Q: What chemical problem does SiaC, a bacterial protein involved in regulating biofilm formation, pose for a binder?

A: The site combines a strand edge, whose backbone offers hydrogen bonds, with an oily helix face bordered by charges. A binder has to pair with the one while covering the other. All the structures and binding effects here are computed predictions, not measurements.

Q: We start with a 93-residue minibinder.

Target sequence: SYPENSYELFGQVIDWVERFLADGQRPLELDLRLLYLNTSSIKAMMDILDLLEEAHQGGRPVSLRWHYDRRNERVAELAEEFREDCSFPFAIPAHDE

Starting binder: RRVRFELEVEDDDDRARVALIIKYENEKGREVRFEIELELPDGDDEERYRITLTFYNIEDEEDIEVIAEALPETLSEFDEIFERAAERFLRRR

How do they meet?

A: The binder's fourth strand pairs with the target's backbone from Pro27 to Leu35. Its third strand and helix cover target Leu9, Phe10, Val13 and Trp16. Every swap is in the binder and is judged against the best design so far.

Q: Is p.Ile36Val + p.Leu53Met + p.Ile64Val + p.Ala68Leu a favourable change?

A: No, it is predicted to be unfavourable. Val36 still touches target Trp16, and Met53, in the pairing strand, now reaches it too. In the helix, however, Val64 loses target Phe10 and Leu68 loses the backbone hydrogen bond to target Gln12, which may outweigh the added packing.

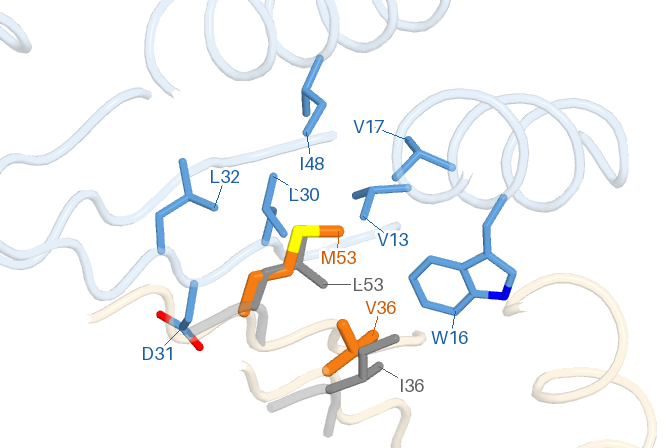
p.Leu53Met and p.Ile36Val near target Val13, Trp16 and Leu30, with old side chains gray, new ones orange and target residues blue. Throughout, dashed lines are the polar contacts of just the one model drawn; a bond that most other predictions lack is treated as absent in the text.

Q: Does p.Ile36Tyr + p.Tyr49Arg + p.Glu69Gln + p.Phe78Leu enhance binding?

A: No, predicted binding falls sharply, and no reliable complex emerges. Binder Ile36 and Phe78 lay against target Trp16, and Tyr49 against target Phe20 and Arg26. An arginine there might repel Arg26, though the swaps cannot be separated.

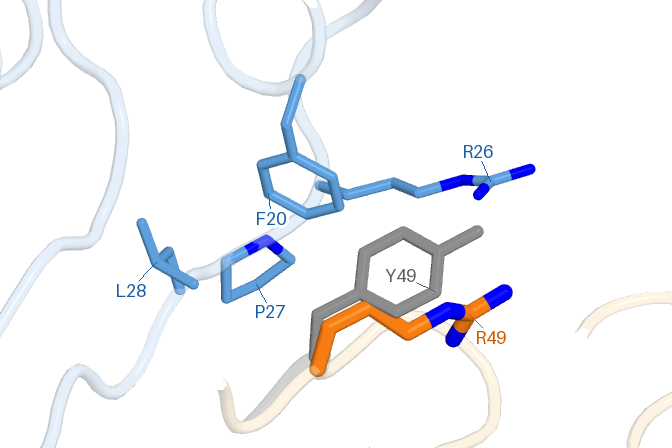
p.Tyr49Arg, overlaid on the earlier pose, near target Phe20 and Arg26.

Q: Is p.Arg50Ala + p.Asp79Phe a gain-of-affinity change?

A: No, computed affinity is much lower. Ala50 cannot make arginine's salt bridge to target Glu29. In the helix, Phe79 still touches target Trp16 but gives up aspartate's hydrogen bond to it and the salt bridge to target Arg19. The third strand also loses hydrophobic contacts.

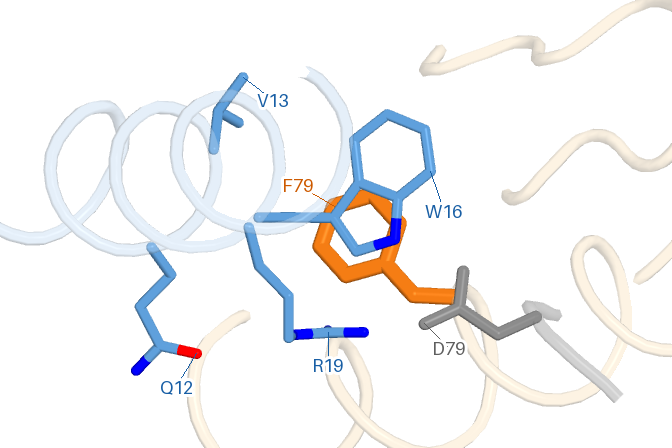
p.Asp79Phe beside target Trp16 and Arg19.

Q: Does p.Ile64Leu + p.Ile67Val + p.Glu69Lys + p.Leu71Ile make a better binder?

A: No, a far worse one in the prediction. Along the helix, Leu64 trades target Phe10 for Ser6, the shorter Val67 loses target Leu9, and Ile71 moves from target Gln12 to Leu9. Position 69 makes no lasting contact either way. Shape seems to matter even among similar oily side chains.

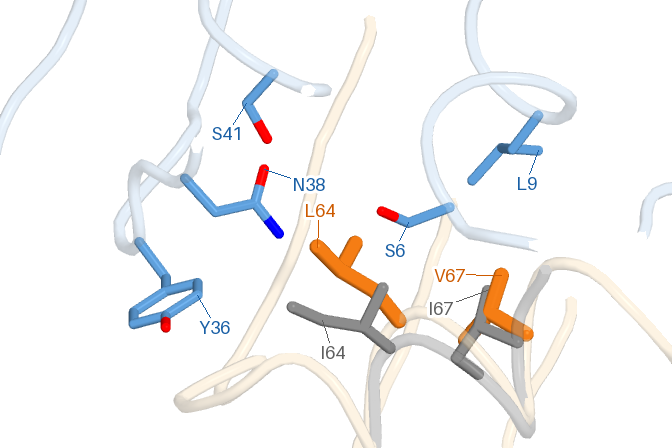
p.Ile64Leu and p.Ile67Val near target Ser6 and Leu9, with the old binder overlaid on the new pose.

Q: Would p.Tyr56Trp + p.Asn57Lys + p.Pro72Gln + p.Asp79Tyr be favourable?

A: No, it is modelled as strongly unfavourable. At the strand's end, Trp56 loses target Tyr36 and Lys57 loses the backbone bond to target Leu35. Gln72 leaves target Gln12, while Tyr79 touches target Trp16 without aspartate's polar bonds.

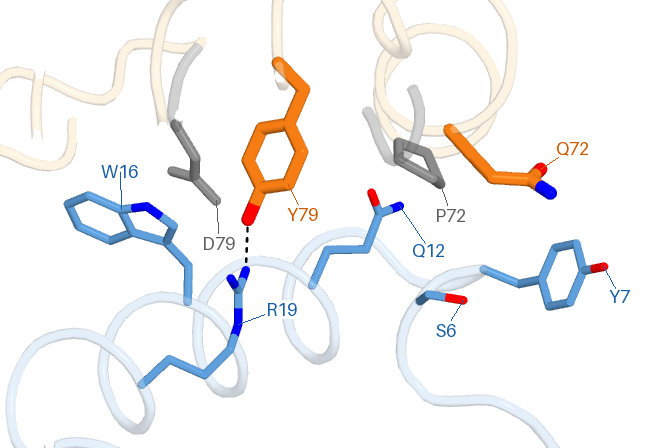
p.Asp79Tyr and p.Pro72Gln near target Gln12, Trp16 and Arg19, with the old binder overlaid on the new pose.

Q: Is binding enhanced by p.Tyr49Ile + p.Leu53His + p.Asn57Asp + p.Leu71Thr?

A: No, it is predicted to weaken greatly, leaving the binder's placement uncertain. Binder Leu53 sat among target Val13, Leu30 and Leu32, where a polar histidine would probably find few partners. Tyr49's ring disappears too.

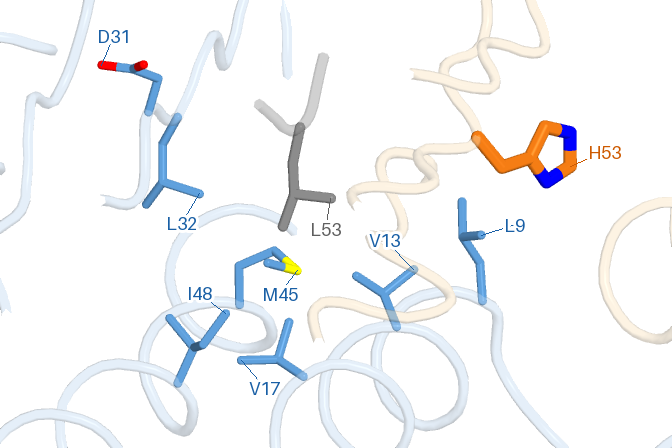
p.Leu53His, overlaid on the earlier pose, near target Val13 and Leu32.

Q: Does p.Arg48Asn + p.Leu71Gln gain affinity?

A: No, expected affinity drops steeply, and the docking is unreliable. The binder's loop residue Arg48 lay against target Pro27 and paired with target Glu29, while Leu71 rested on target Gln12. Removing the charge or the oily surface could be responsible.

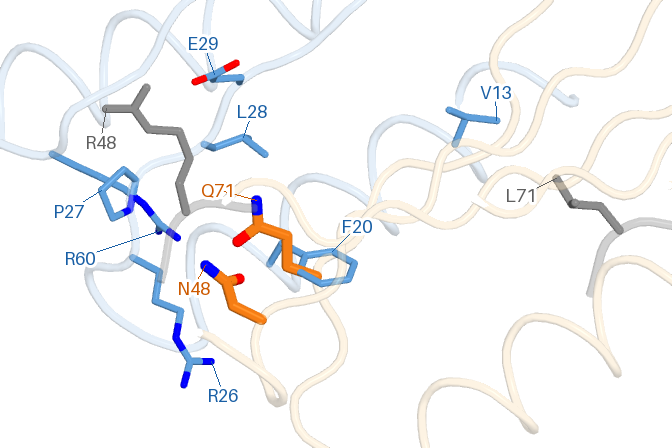
p.Arg48Asn and p.Leu71Gln, overlaid on the earlier pose, with target Val13, Pro27 and Glu29.

Q: Is the binder better with p.Phe34Trp + p.Glu47Tyr + p.Leu75Glu + p.Asp79Leu?

A: No, it is predicted to be much worse, with no trustworthy arrangement. Binder Phe34 covered target Val13, and Glu47 only grazed the target. Beside target Trp16, oily Leu75 becomes charged and charged Asp79 becomes oily, plausibly mismatching both spots.

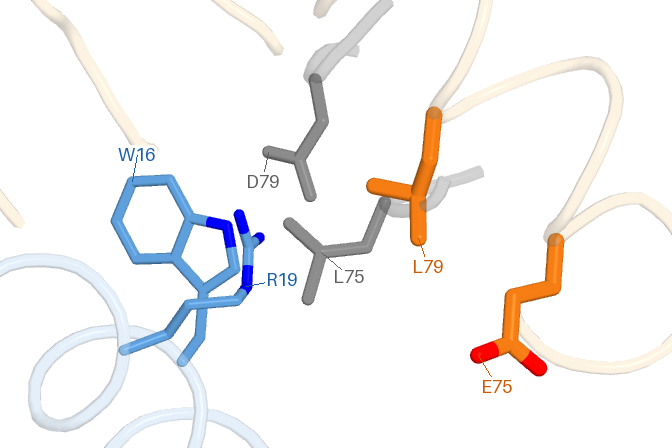
p.Leu75Glu and p.Asp79Leu, overlaid on the earlier pose, beside target Trp16 and Arg19.

Q: Is p.Ile36Leu + p.Ala68Gly favourable?

A: Yes, the prediction is favourable, and both swaps carry forward. Leu36 still rests on target Trp16. Gly68 gives up alanine's packing against target Glu8 and Leu9 but keeps the backbone bond to target Gln12. Perhaps the helix settles more comfortably, as binder Ile64 now reaches target Glu8. The contacts explain little, though, and binder Arg48 even loses its salt bridge.

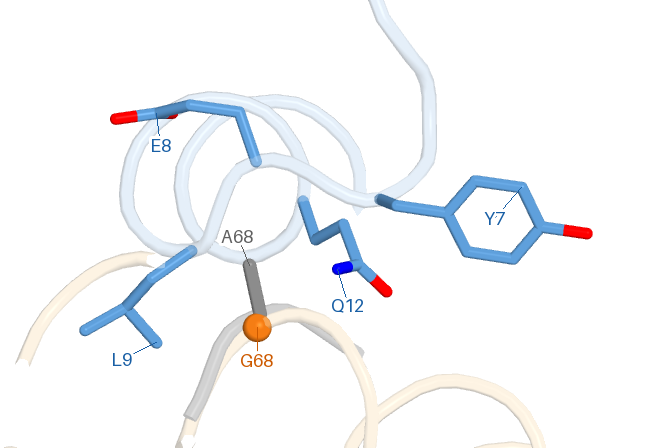
p.Ala68Gly near target Glu8, Leu9 and Gln12.

Q: Does p.Leu38His + p.Arg48Lys enhance binding?

A: No, modelled binding is much weaker. Leu38, in the third strand, covered target Trp16 and Phe20, and the more polar histidine holds neither. Lys48 keeps arginine's charge but loses its contact with target Pro27.

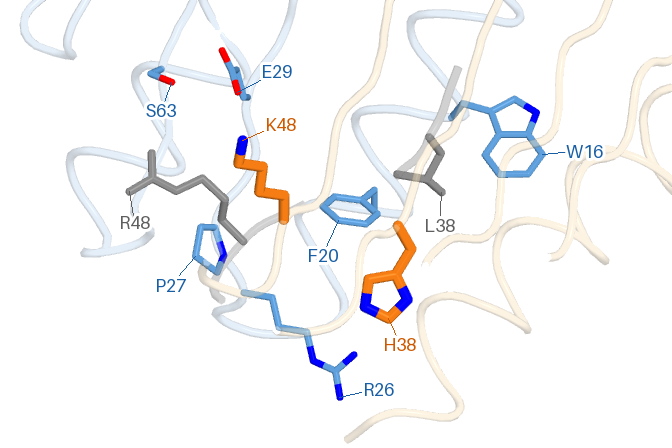
p.Arg48Lys and p.Leu38His near target Trp16, Phe20 and Pro27.

Q: Is p.Arg50Tyr + p.Glu59Lys + p.Ile64Arg + p.Pro72Ser a gain-of-affinity change?

A: Yes, predicted affinity improves, making this the best design so far. Arg64 keeps target Phe10 while adding a salt bridge to target Glu8 and a hydrogen bond to target Ser40, a plausible fit for a long chain with a charged tip. Tyr50 trades the salt bridge to target Glu29 for packing and removes a positive charge near target Arg65. Ser72 gains a backbone bond to target Gln12, and Lys59 keeps glutamate's contacts. No swap can be credited alone.

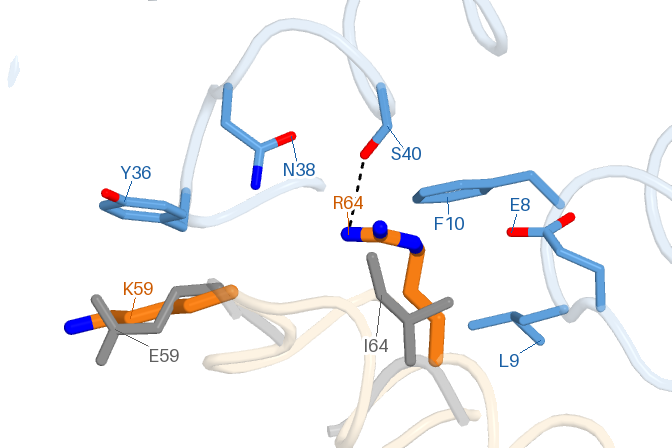
p.Ile64Arg and p.Glu59Lys near target Glu8, Phe10, Asn38 and Ser40.

Q: Does p.Glu47Phe + p.Tyr50Arg make a better binder?

A: No, the prediction is far worse and yields no dependable complex. The binder's loop residue Glu47 now forms a salt bridge with target Arg26, which phenylalanine cannot make. Arg50 also replaces the ring lying on target Glu29.

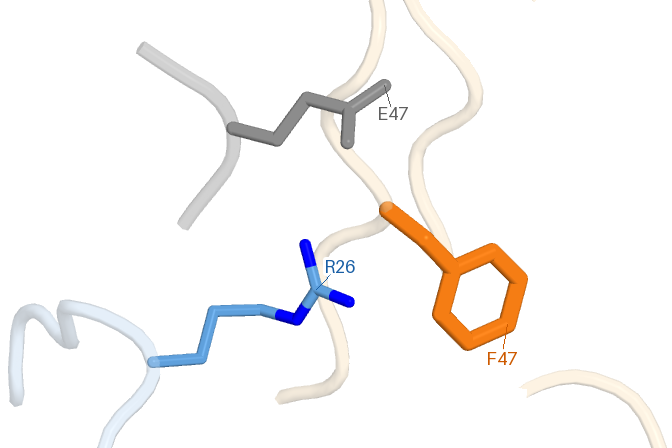
p.Glu47Phe, overlaid on the earlier pose, beside target Arg26.

Q: Would p.Leu38Phe + p.Phe55Tyr + p.Ile67Trp + p.Asp79Glu be favourable?

A: No, it is computed to be highly unfavourable, with the binding position unresolved. Binder Phe55 nestles among target Leu9, Phe10, Val13, Leu32, Leu34 and Met45, an oily pocket unlikely to welcome a hydroxyl. The other swaps also enlarge contacting side chains, so crowding may contribute.

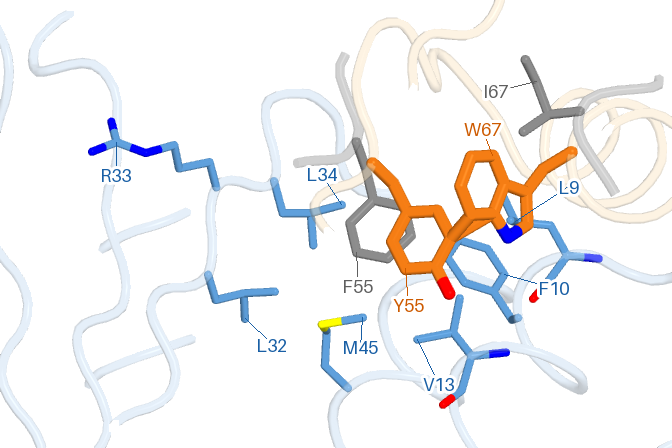
p.Phe55Tyr and p.Ile67Trp, overlaid on the earlier pose, near target Leu9, Phe10 and Met45.

Q: Does the p.Tyr50Arg + p.Thr54Gly + p.Ile67Met + p.Arg93His variant enhance binding?

A: No, predicted binding is about the same, so nothing carries forward. Arg50 again sits near the like-charged target Arg65, Gly54 hardly reaches target Arg33, Met67 keeps target Leu9, and His93 makes no stable contact. Binder Arg64 loses its salt bridge but gains a backbone bond to target Leu9. Since Arg50 is tolerated here, p.Glu47Phe looks the likelier cause of that earlier pair's drop.

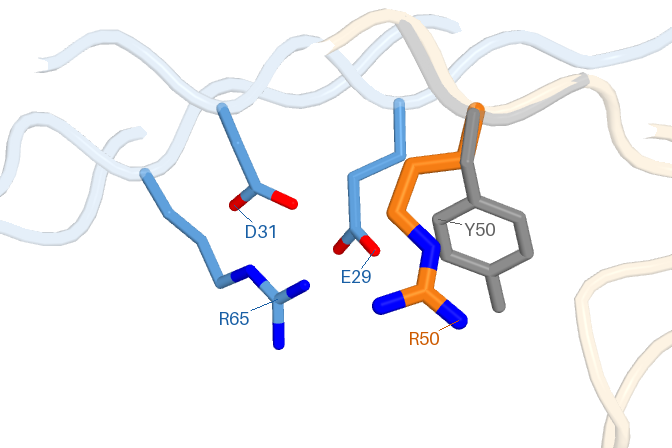
p.Tyr50Arg near target Glu29, Asp31 and Arg65.

Q: Does p.Gly43Asp + p.Glu47Tyr gain affinity?

A: No, predicted affinity falls a long way, and the binder cannot be placed with confidence. Tyr47 removes the charge that paired with target Arg26. Binder Gly43 had no regular target contact, but replacing it might strain the loop.

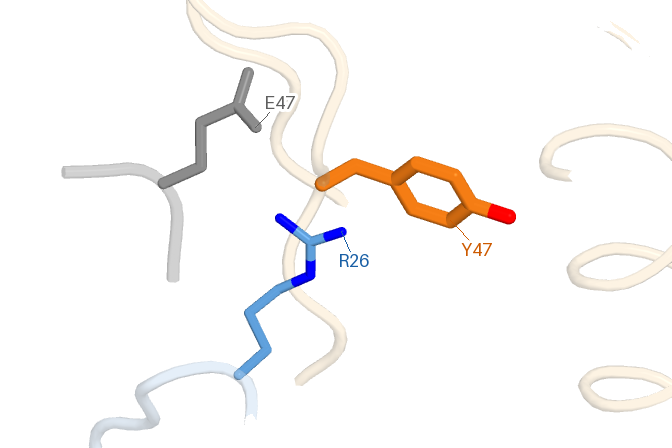
p.Glu47Tyr, overlaid on the earlier pose, beside target Arg26.

Q: Is the binder better with p.Tyr49Leu + p.Lys59Met + p.Gly68Leu + p.Asp79Ala?

A: No, it is expected to be much worse, with no convincing docking. Leu49 lacks the ring that spanned target Phe20, Arg26 and Leu28. Leu68 adds bulk near target Gln12, and Ala79 cannot bond to target Trp16 or Arg19. Position 59 hydrogen-bonded through its backbone, so seems less suspect.

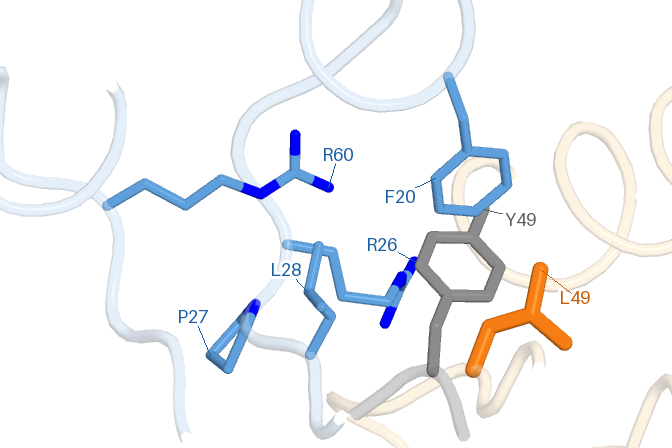
p.Tyr49Leu, overlaid on the earlier pose, near target Phe20, Arg26 and Leu28.

Q: Is p.Leu38His + p.Glu47Phe favourable?

A: No, the prediction is very unfavourable, and the complex is ill-defined. The pair removes leucine's cover of target Trp16 and Phe20 and glutamate's bridge to target Arg26. Each swap appears in an earlier poor variant, but never alone.

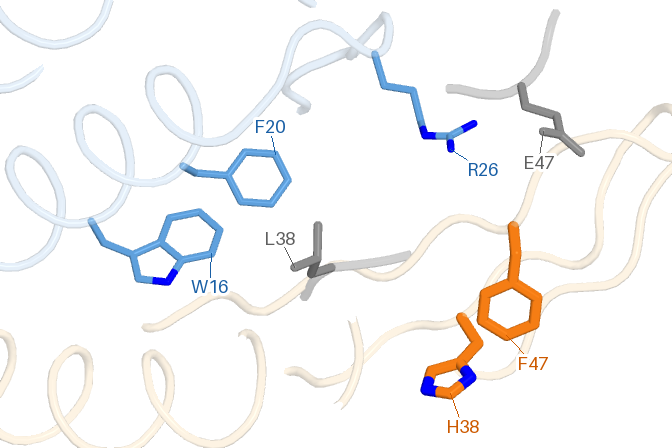
p.Leu38His and p.Glu47Phe, overlaid on the earlier pose, near target Trp16, Phe20 and Arg26.

Q: Is binding enhanced by p.Tyr49Glu + p.Ile51Thr?

A: No, computed binding is greatly reduced. Glu49 gains a salt bridge to target Arg26 but loses target Phe20 and its backbone pairing. The strand slips: Thr51 pairs with target Pro27 and Glu29, where isoleucine paired with Glu29 and Asp31. The original hydrophobic side chains may help hold the strands in register.

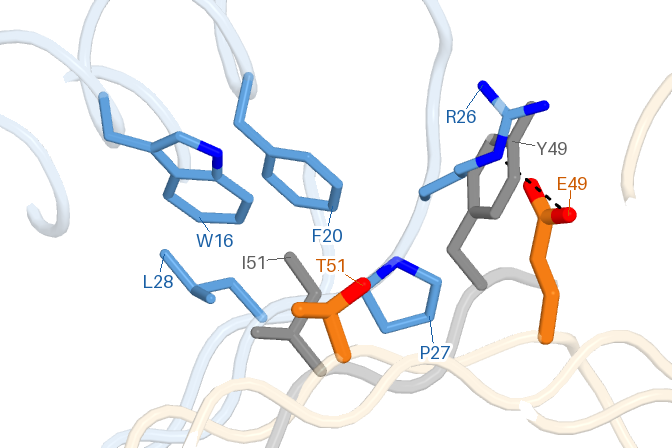
p.Ile51Thr and p.Tyr49Glu near target Trp16, Phe20 and Arg26, with the old binder overlaid on the new pose.

Q: Is p.Tyr49Lys + p.Tyr50His + p.Thr54Gln + p.Lys59Trp a gain-of-affinity change?

A: No, modelled affinity is far lower. Lys49 bridges to target Asp23 but sits near positive Arg26, and His50 adds hydrogen bonds to target Asp31 and Arg65. Gln54 keeps target Arg33, while Trp59 loses the backbone bond to target Asn38. Binder Arg64 and Asp79 lose their salt bridges, which the new polar contacts apparently fail to offset.

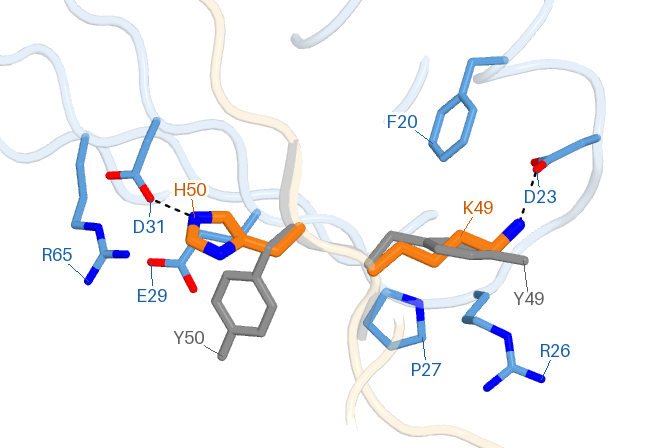
p.Tyr49Lys and p.Tyr50His near target Asp23, Arg26, Asp31 and Arg65.

Q: Which design comes out best overall?

A: The one carrying p.Ile36Leu + p.Arg50Tyr + p.Glu59Lys + p.Ile64Arg + p.Ala68Gly + p.Pro72Ser. It is predicted to bind better than the start, with a confidently modelled interface.

Final binder: RRVRFELEVEDDDDRARVALIIKYENEKGREVRFELELELPDGDDEERYYITLTFYNIKDEEDREVIGEALSETLSEFDEIFERAAERFLRRR

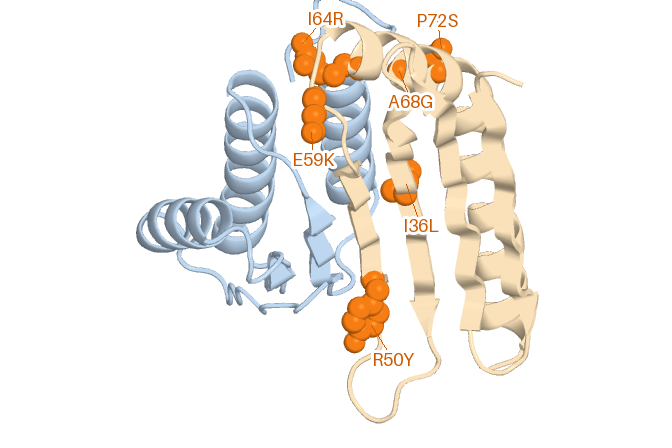
The final complex, with the target pale blue, the binder pale orange and the changed side chains as orange spheres.

Q: What does this target want from a binder?

A: The predictions favour a strand paired in register, with aromatic Tyr49 and Phe55 flanking oily Ile51 and Leu53. They favour hydrophobic cover of target Trp16 from binder Leu36, Leu38, Leu75 and Phe78, and a small residue at binder position 68. Around the rim, they favour matched charges: binder Glu47 with target Arg26, binder Asp79 with target Arg19, and binder Arg64 with target Glu8. Binder positions 50, 54 and 67 tolerate some change.

They disfavour polar groups in the oily core, added bulk in snug pockets, and replacing Glu47, Tyr49 or Asp79. Because the swaps always come in groups, each preference is an inference.